# Fitting an antibody to an acidic face of a Labedella recombinase domain

Charged side chains give up favorable contact with water when an antibody covers them, while nonpolar ones generally gain from burial. This site mixes both: aspartates and glutamates lie among aliphatic residues, across helices, strands and loops. It belongs to a resolvase/invertase-type recombinase catalytic domain-containing protein from Labedella, and the binder is an antibody Fv. All structures and binding outcomes here are in silico predictions, not measurements.

Target sequence: MAIMGYARAVGRGDALEKQIAALEAAGIDDLFVDKLGAGREGFPALTECLTSLDAGDVLTVTDIESLPRGVPALVGVIRQVRARGAHFRELSGRYDTTTARGAAFFQWIDALEQRLE

Starting Fv: VH: EVQLQESGPSLVKPSQTLSLTCSVTGDVSLVRHISWIRKFPGNKLEYMGYIRGDGRTGYHPSLKSRISITRDTSKNQHYLQLSSVTTEDTATYYCANSNLNYWGEGTLVTVSA VL: DIVLTQSPATLSVTPGDSVSLSCRASQSVDFNLHWYQQKSHESPRLLIKYADILNSGIPSRFSGSGSGTDFTLSINSVETEDFGMYFCQQTFQKPRTFGGGTKLEIK

Predicted structure:
């Protein structure tokens, strides 16, 4: 089980630095970072993080808002995590699919996708 | 706070196996991924490889046939083995965490007959 | 492998001067470029991560800029403790590689 951290620049200038510091303090195995203003489409570090997940690995963020915003984008990310047999965790503990109670998050994501129809 | 310390022989003969230990002390939860880096005479740095918290490794392609990185989680120790050494392997060897913001002190290993 | 070319190889300055060190990548590394300082008989110290983020505990006279292939480390008003070697490193593509270094020395 590898702990895979993801951070993304969202809003204020030092928010990314705070995310990185929190993830490092939580003891992650690898860190993937996307920044605004790079002049590119998409989230290349998130894509690399997702493709590197193996079964039992944990995608870890400080806040779910670090993931791409919008229900279709968020659903897409979480479904990739699940399809690889991996887990999702927010450092606060608010979302943590490694626990039996937290695993319900995947069902909530499925329900959100159905409503997009 | 976390500390990393390399240890092992400072002199190794050609064709032997270089073996080093990285010991992690303090807040060991901050260091699950260990990288090995070496600095050659002339200040050239090479990223040799890593071991993740789950035991998976990755090695520099030029070293892949000779390098082994392992760990003992019960001792908070990580090990570098480099086989069939030559004088070209003379360097200062460092262990560090994944983001290279915690480094060991480094240990000079000289390969000489 | 991505080659990082640092220039100049040696930079001689007087304390108080402001300087810029260059790192050029052979292909884009996006912003996955990090800067390290290494003084004599010490381990490398991470200064700047992801092109422009100051590492914790590093004096604010250090700053970084750039993306893609061209990167700069700037030191505003060099202090005597800043003399030593400076290395860039990319983590965009494996194997991770370092530049050849710039020696910052007293004039």
């Amino acid at each position: 089980m590898a702990i895979m951290g993801y951070a993304r620049a969202v809003g204020r200038g030092d928010a990314l630095e705070k995310q990185i510091a929190a993830l490092e303090a939580a003891g992650i195995d690898d860190l993937f970072v996307d920044k605004l203003g790079a002049g590119r489409e998409g989230f290349p570090a998130l894509t690399e993080c997702l493709t590197s997940l193996d079964a039992g690995d944990v995608l870890t963020v400080t806040d779910i808002e670090s993931l791409p915003r919008g229900v279709p984008a968020l659903v897409g990310v979480i479904r990739q995590v699940r399809a690889r047999g991996a887990h999702f965790r927010e450092l606060s503990g608010r979302y943590d699919t490694t626990t039996a109670r937290g695993a319900a998050f995947f069902q909530w994501i499925d329900a959100l996708e159905q409503r997009l129809e | 706070e976390v500390q990393l310390q390399e240890s092992g022989p400072s002199l190794v003969k050609p064709s032997q196996t270089l073996s080093l230990t990285c010991s992690v002390t303090g807040d060991v939860s901050l260091v699950r991924h260990i990288s090995w880096i070496r600095k050659f005479p002339g200040n050239k740095l090479e990223y040799m490889g890593y071991i993740r918290g789950d035991g998976r490794t990755g090695y520099h392609p030029s070293l892949k046939s000779r390098i082994s990185i392992t760990r003992d989680t019960s001792k908070n120790q990580h090990y570098l083995q480099l086989s069939s050494v030559t004088t070209e392997d003379t360097a200062t060897y460092y262990c560090a965490n994944s983001n290279l913001n915690y480094w060991g002190e480094g240990t000079l290993v000289t390969v000489s007959a | 492998d991505i080659v990082l070319t640092q220039s100049p190889a040696t930079l001689s300055v007087t304390p108080g001067d402001s300087v810029s060190l260059s790192c050029r990548a052979s292909q884009s590394v996006d912003f996955n470029l990090h800067w390290y300082q290494q003084k004599s008989h010490e381990s490398p110290r991470l200064l700047i991560k992801y092109a422009d983020i100051l590492n914790s505990g590093i004096p604010s006279r250090f700053s970084g800029s750039g993306s893609g292939t061209d990167f700069t480390l700037s030191i505003n008003s060099v202090e005597t403790e800043d003399f030593g070697m400076y290395f860039c490193q990319q983590t965009f593509q494996k194997p991770r590689t370092f530049g050849g270094g710039t020696k910052l020395e007293i004039k």

Numbering is sequential along each chain, and antibody residues are marked VH or VL. Each mutant is made from, and compared with, the best design so far, called the reference.

## 1. VH H33T

The predicted outcome of VH H33T for engagement of the target is an improvement. In CDR-H1, histidine lies against the target's loop residue D29 and hydrogen-bonds to its backbone. Threonine keeps both contacts and also bonds to the side chain. Nearby, VH R32 reaches target I3, while VH R52 trades a salt bridge with target D57 for contact with D29. The smaller residue may let these loops settle better. This mutant becomes the reference.

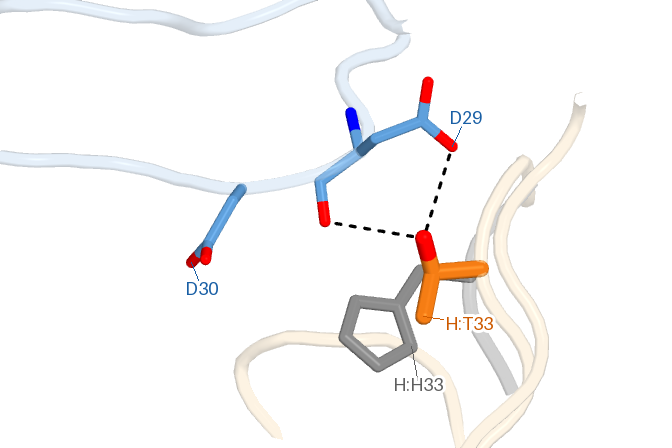
VH H33T beside target D29 and D30, with the old side chain gray, the new one orange and target residues blue. The close-ups each come from a single predicted structure, whose polar contacts are dashed; the discussion ignores those that don't recur across predictions.

## 2. VH D54Y

VH D54Y seems inconsequential for predicted binding. The CDR-H2 aspartate touches target M1 and sits near the like charge of target D57. Tyrosine keeps the M1 contact and removes that charge, but VH R32, T33 and G53 lose hydrogen bonds to the target. These effects may cancel, and the reference stands.

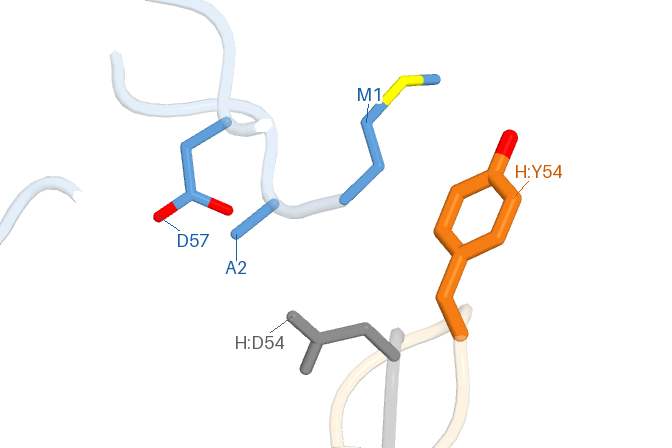
VH D54Y with target M1, A2 and D57.

## 3. VH R32K and VH D54W

In silico, the affinity of the mutant with VH R32K and D54W declines relative to the reference. The CDR-H1 arginine bonds to the backbone of target M1, lies along I3, G27, I28 and D29, and forms a salt bridge with D29. Lysine retains only a touch on D29, although VH W54 gains a bond to the M1 backbone. Losing the broad guanidinium group is a plausible cause, but the changes are not separated. Neither is kept.

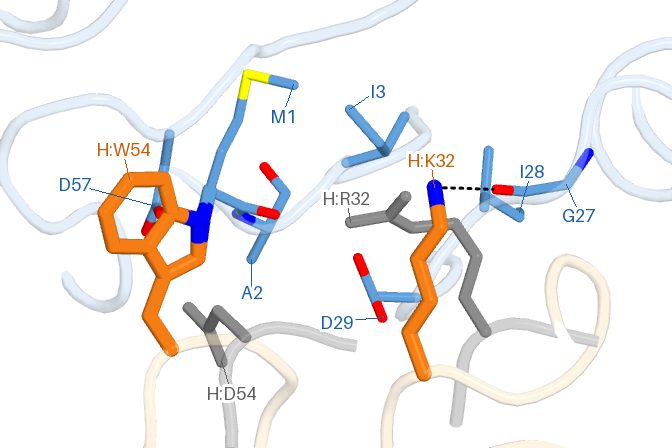
VH R32K and D54W with target M1, A2, I3, G27, I28, D29 and D57.

## 4. VH R56K and VH N99T

Together, VH R56K and N99T improve predicted engagement. In CDR-H2, arginine pairs with target D54 and D57, whereas lysine pairs only with D54. In CDR-H3, threonine preserves the asparagine's hydrogen bond to target E24 and adds contact with target L31, as suits a side chain bearing both a hydroxyl and a methyl. Neither change can be credited alone, and both enter the reference.

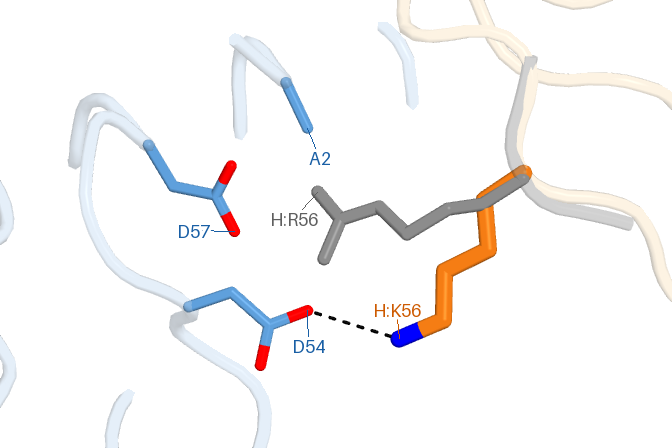
VH R56K with target A2, D54 and D57.

## 5. VH N101D

Placed in the reference, VH N101D appears strongly unfavorable to predicted binding. The CDR-H3 asparagine hydrogen-bonds to E24 on a target helix, but aspartate finds no stable partner. VH T99 also loses target E24 and L31, and VH L30 loses target A25. Since the side chain hardly changes in size, repulsion between carboxylates is the likely cause. The asparagine stays.

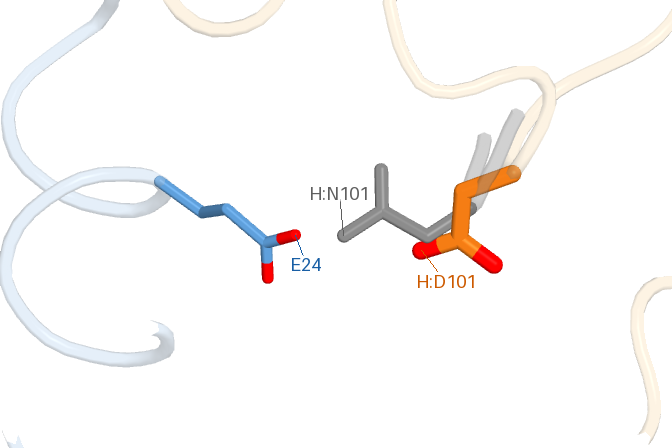
VH N101D with target E24.

## 6. VL D30R

The computed affinity of the VL D30R mutant improves over the reference. This CDR-L1 change gives up a salt bridge with target R40, which also loses contact with VL F31, and the arginine rests against target P44 instead. A positive charge may suit the acidic surroundings better, though the contacts alone do not explain the gain. The change is carried forward.

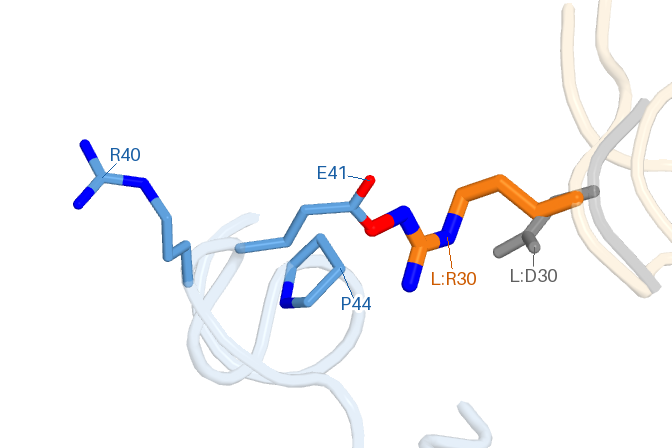
VL D30R with target R40, E41 and P44.

## 7. VH D54Y and VL Y50G

The predicted outcome of VH D54Y with VL Y50G is a large loss. In the reference, the CDR-L2 tyrosine covers target I20, L31 and V33, and its backbone bonds to target K35. The mutant cannot be placed reliably on the target, so its contacts are unknown. Because VH D54Y alone was neutral in an earlier reference, suspicion falls on the missing VL ring. Both changes are dropped.

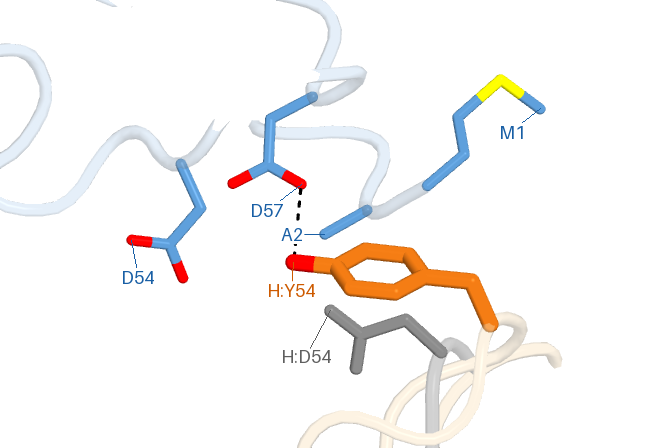
VH D54Y with target M1, A2, D54 and D57.

## 8. VL L54F

VL L54F appears to make no difference to modelled binding. Leucine and phenylalanine both merely graze target E17 from CDR-L2, so the larger side chain probably has little to cover. Elsewhere, VL R96 loses its salt bridge with target D30 without evident cost. The reference is unchanged.

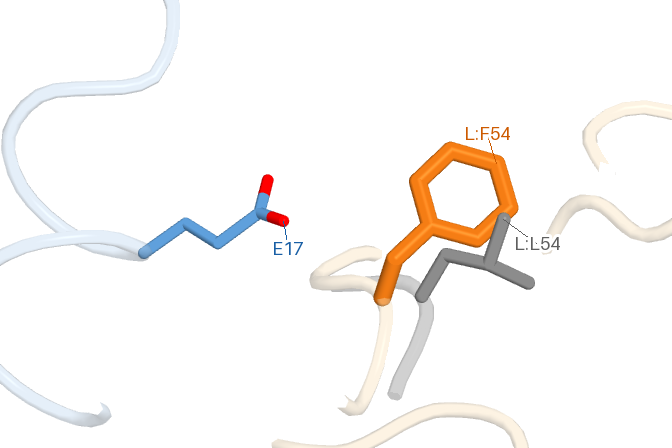
VL L54F with target E17.

## 9. VH D54E

In silico, the VH D54E mutant's affinity is on par with the reference. Glutamate touches target M1 and A2 just as aspartate does, but its charge lies near target D29 instead of D57. One unfavorable neighbor seems to replace another, and the aspartate remains.

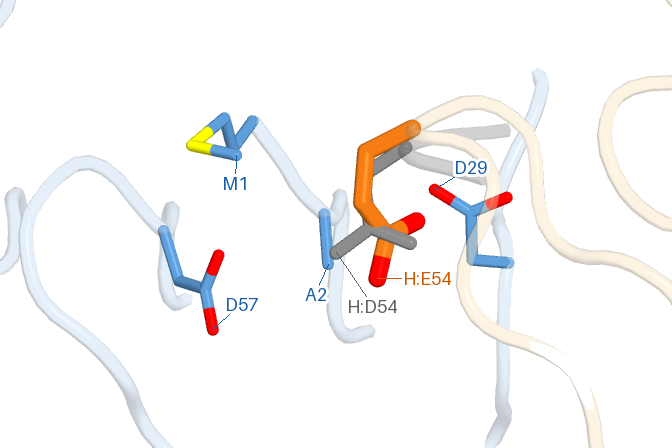
VH D54E with target M1, A2, D29 and D57.

## 10. VH R32A

For predicted engagement, VH R32A is a loss. Alanine still touches target D29 but forfeits the salt bridge, the bond to the M1 backbone and the contacts with I3, G27 and I28. VH N101 also lets go of target E24. This single change supports the inference from the lysine mutant that arginine's reach and hydrogen bonding matter here. The arginine is retained.

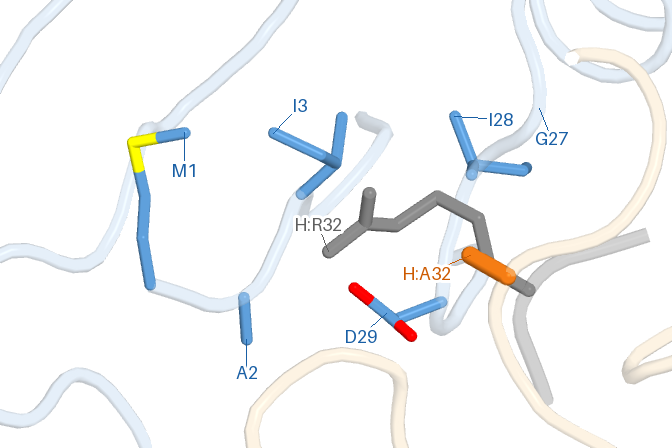
VH R32A with target M1, A2, I3, G27, I28 and D29.

## 11. VH N101S

It seems that VH N101S is inconsequential for computed binding. The shorter serine hardly reaches target E24, and the hydrogen bond disappears. That bond therefore looks dispensable, which strengthens the case that aspartate's charge caused the earlier loss. The reference stands.

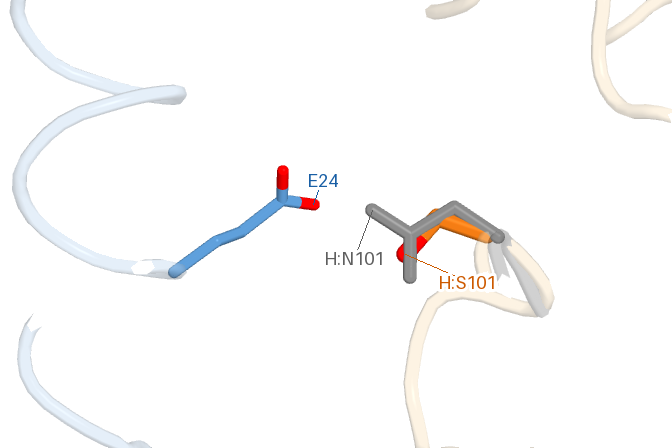
VH N101S with target E24.

## 12. VH L30I and VL Y50A

With VH L30I and VL Y50A, predicted affinity falls below the reference. In CDR-H1, isoleucine touches target A25 as leucine does. VL A50 keeps the backbone bond to target K35 but leaves I20, L31 and V33. Uncovering this nonpolar patch is the likelier cause, although neither change is tested alone. Both are discarded.

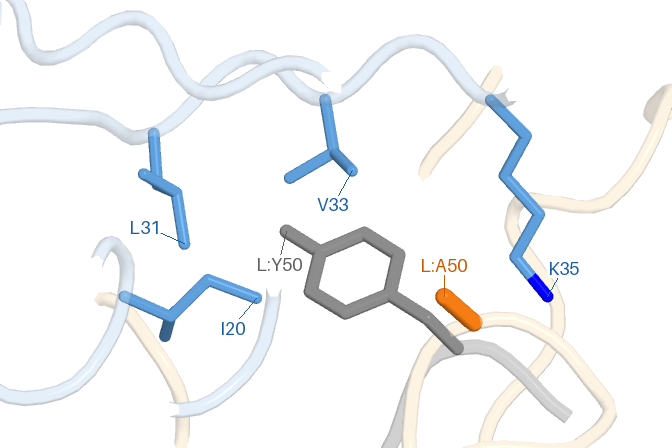
VL Y50A with target I20, L31, V33 and K35.

## 13. VH T33A

VH T33A leaves predicted engagement about the same. Alanine stays against target D29 without threonine's hydrogen bonds. VH S98 loses its bond to the D29 backbone, while VH R52 regains contact with that residue. Threonine's earlier advantage over histidine may thus owe more to size than to its hydroxyl. The reference keeps threonine.

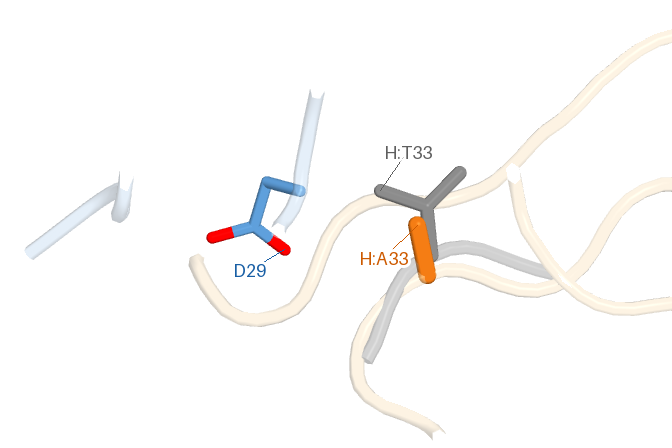
VH T33A with target D29.

## 14. VH L30A and VH S98V

In combination, VH L30A and S98V appear favorable to predicted binding. Alanine maintains the contact with target A25. In CDR-H3, valine exchanges serine's bond to the target D29 backbone for nonpolar contact with I28, and framework residue VL K49 switches its salt bridge from target E24 to E17. Burying I28 could help, but the credit cannot be divided. The pair joins the reference.

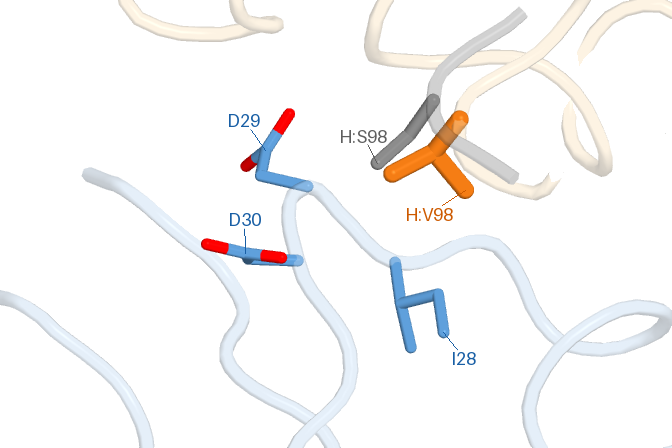
VH S98V with target I28, D29 and D30.

## 15. VH A30S

The modelled affinity of the VH A30S mutant matches the reference. Serine touches target A25 like the leucine, isoleucine and alanine before it, and its hydroxyl gains no bond to the target. VH T33 loses its bond to the target D29 side chain with no apparent penalty. Alanine is kept.

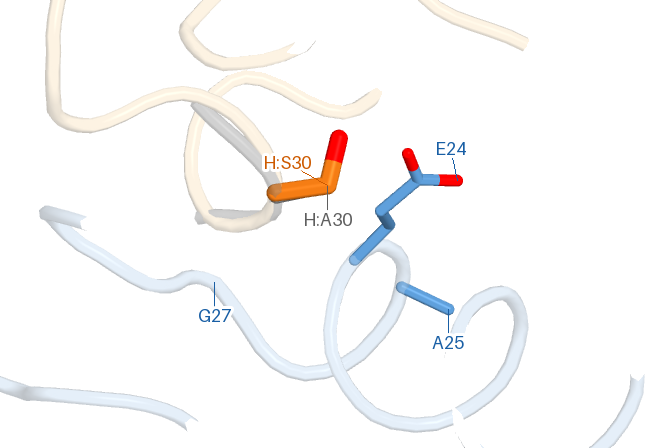
VH A30S with target E24, A25 and G27.

## 16. VL Y50D and VL L54A

The predicted outcome of VL Y50D with L54A is a large loss. Aspartate preserves the backbone bond to target K35 but abandons I20, L31 and V33, while alanine, like leucine, only brushes target E17. VL F31 also loses target V33 and D34, and VH V98 loses I28. Replacing a ring with a charge beside a nonpolar patch probably dominates, though the changes are not separated. The reference holds.

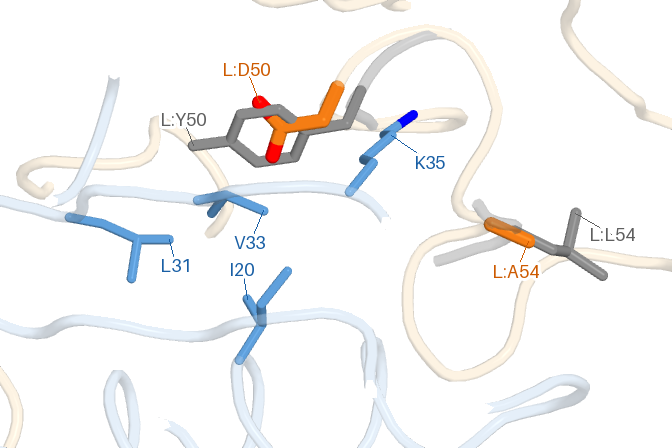
VL Y50D and L54A with target I20, L31, V33 and K35.

## 17. VH N101K

VH N101K seems neutral for predicted binding. Lysine replaces the hydrogen bond to target E24 with a salt bridge, and VL K49 pairs with E24 too. The cost of taking these charges out of water may offset their attraction. Of the residues tried here, only the acidic one is penalized. Asparagine remains.

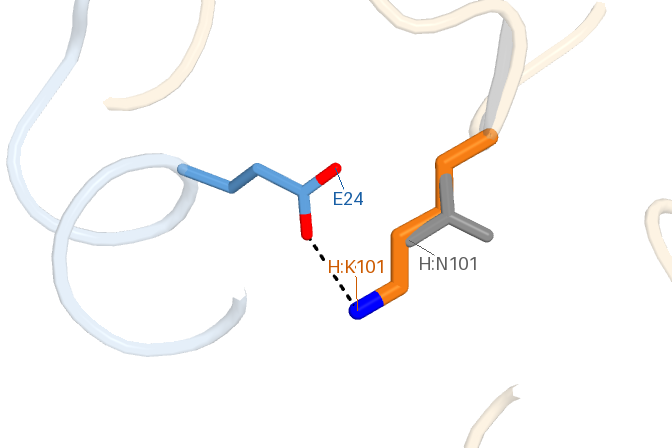
VH N101K with target E24.

## 18. VH G53P

In silico, the VH G53P mutant's affinity declines relative to the reference. The CDR-H2 glycine bonds to target D29 through its backbone. Proline, which lacks an amide hydrogen and stiffens the loop, only presses against D29. VH R52 loses target D29 and VH D54 loses target M1, suggesting a disturbed loop. Glycine is retained.

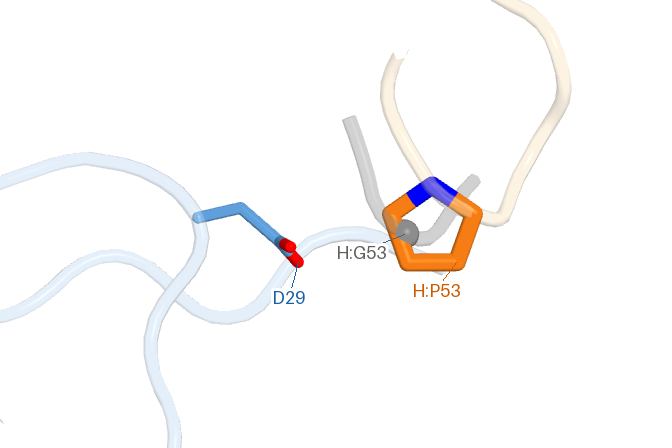
VH G53P with target D29.

## The resulting Fv

The best design is mutant 14, carrying VH L30A, H33T, R56K, S98V and N99T together with VL D30R. Its predicted binding is far better than that of the starting Fv. Its interface is modelled with confidence and includes a salt bridge from VL R30 to target E41.

Final Fv: VH: EVQLQESGPSLVKPSQTLSLTCSVTGDVSAVRTISWIRKFPGNKLEYMGYIRGDGKTGYHPSLKSRISITRDTSKNQHYLQLSSVTTEDTATYYCANVTLNYWGEGTLVTVSA VL: DIVLTQSPATLSVTPGDSVSLSCRASQSVRFNLHWYQQKSHESPRLLIKYADILNSGIPSRFSGSGSGTDFTLSINSVETEDFGMYFCQQTFQKPRTFGGGTKLEIK

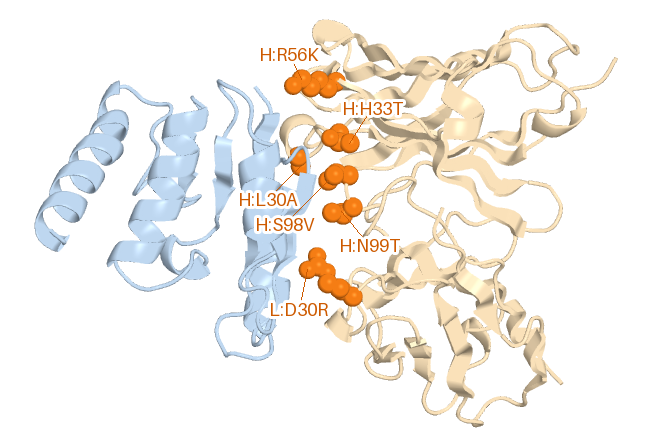
The final complex, with the target pale blue, the Fv pale orange and side chains that differ from the start as orange spheres.

## What this target wants from a binder

The predictions favor two anchors. One surrounds target D29, with arginine at VH 32, glycine at VH 53 and a small residue at VH 33. The other is tyrosine at VL 50, covering target I20, L31 and V33, although every replacement there came with a second change.

Around these, the predictions favor arginine over aspartate at VL 30. Valine at VH 98 and threonine at VH 99 add contact with target I28 and L31, and VH K56 pairs with target D54, but each was favored only as part of a pair. VH 30, VH 54 and VL 54 look tolerant, and VH 101 accepts the neutral and basic residues tried.

The predictions argue against an acid at VH 101 facing target E24, proline at VH 53, shortening VH R32, and a small or acidic residue at VL 50. Even on this acidic surface, an added salt bridge does not guarantee better predicted binding.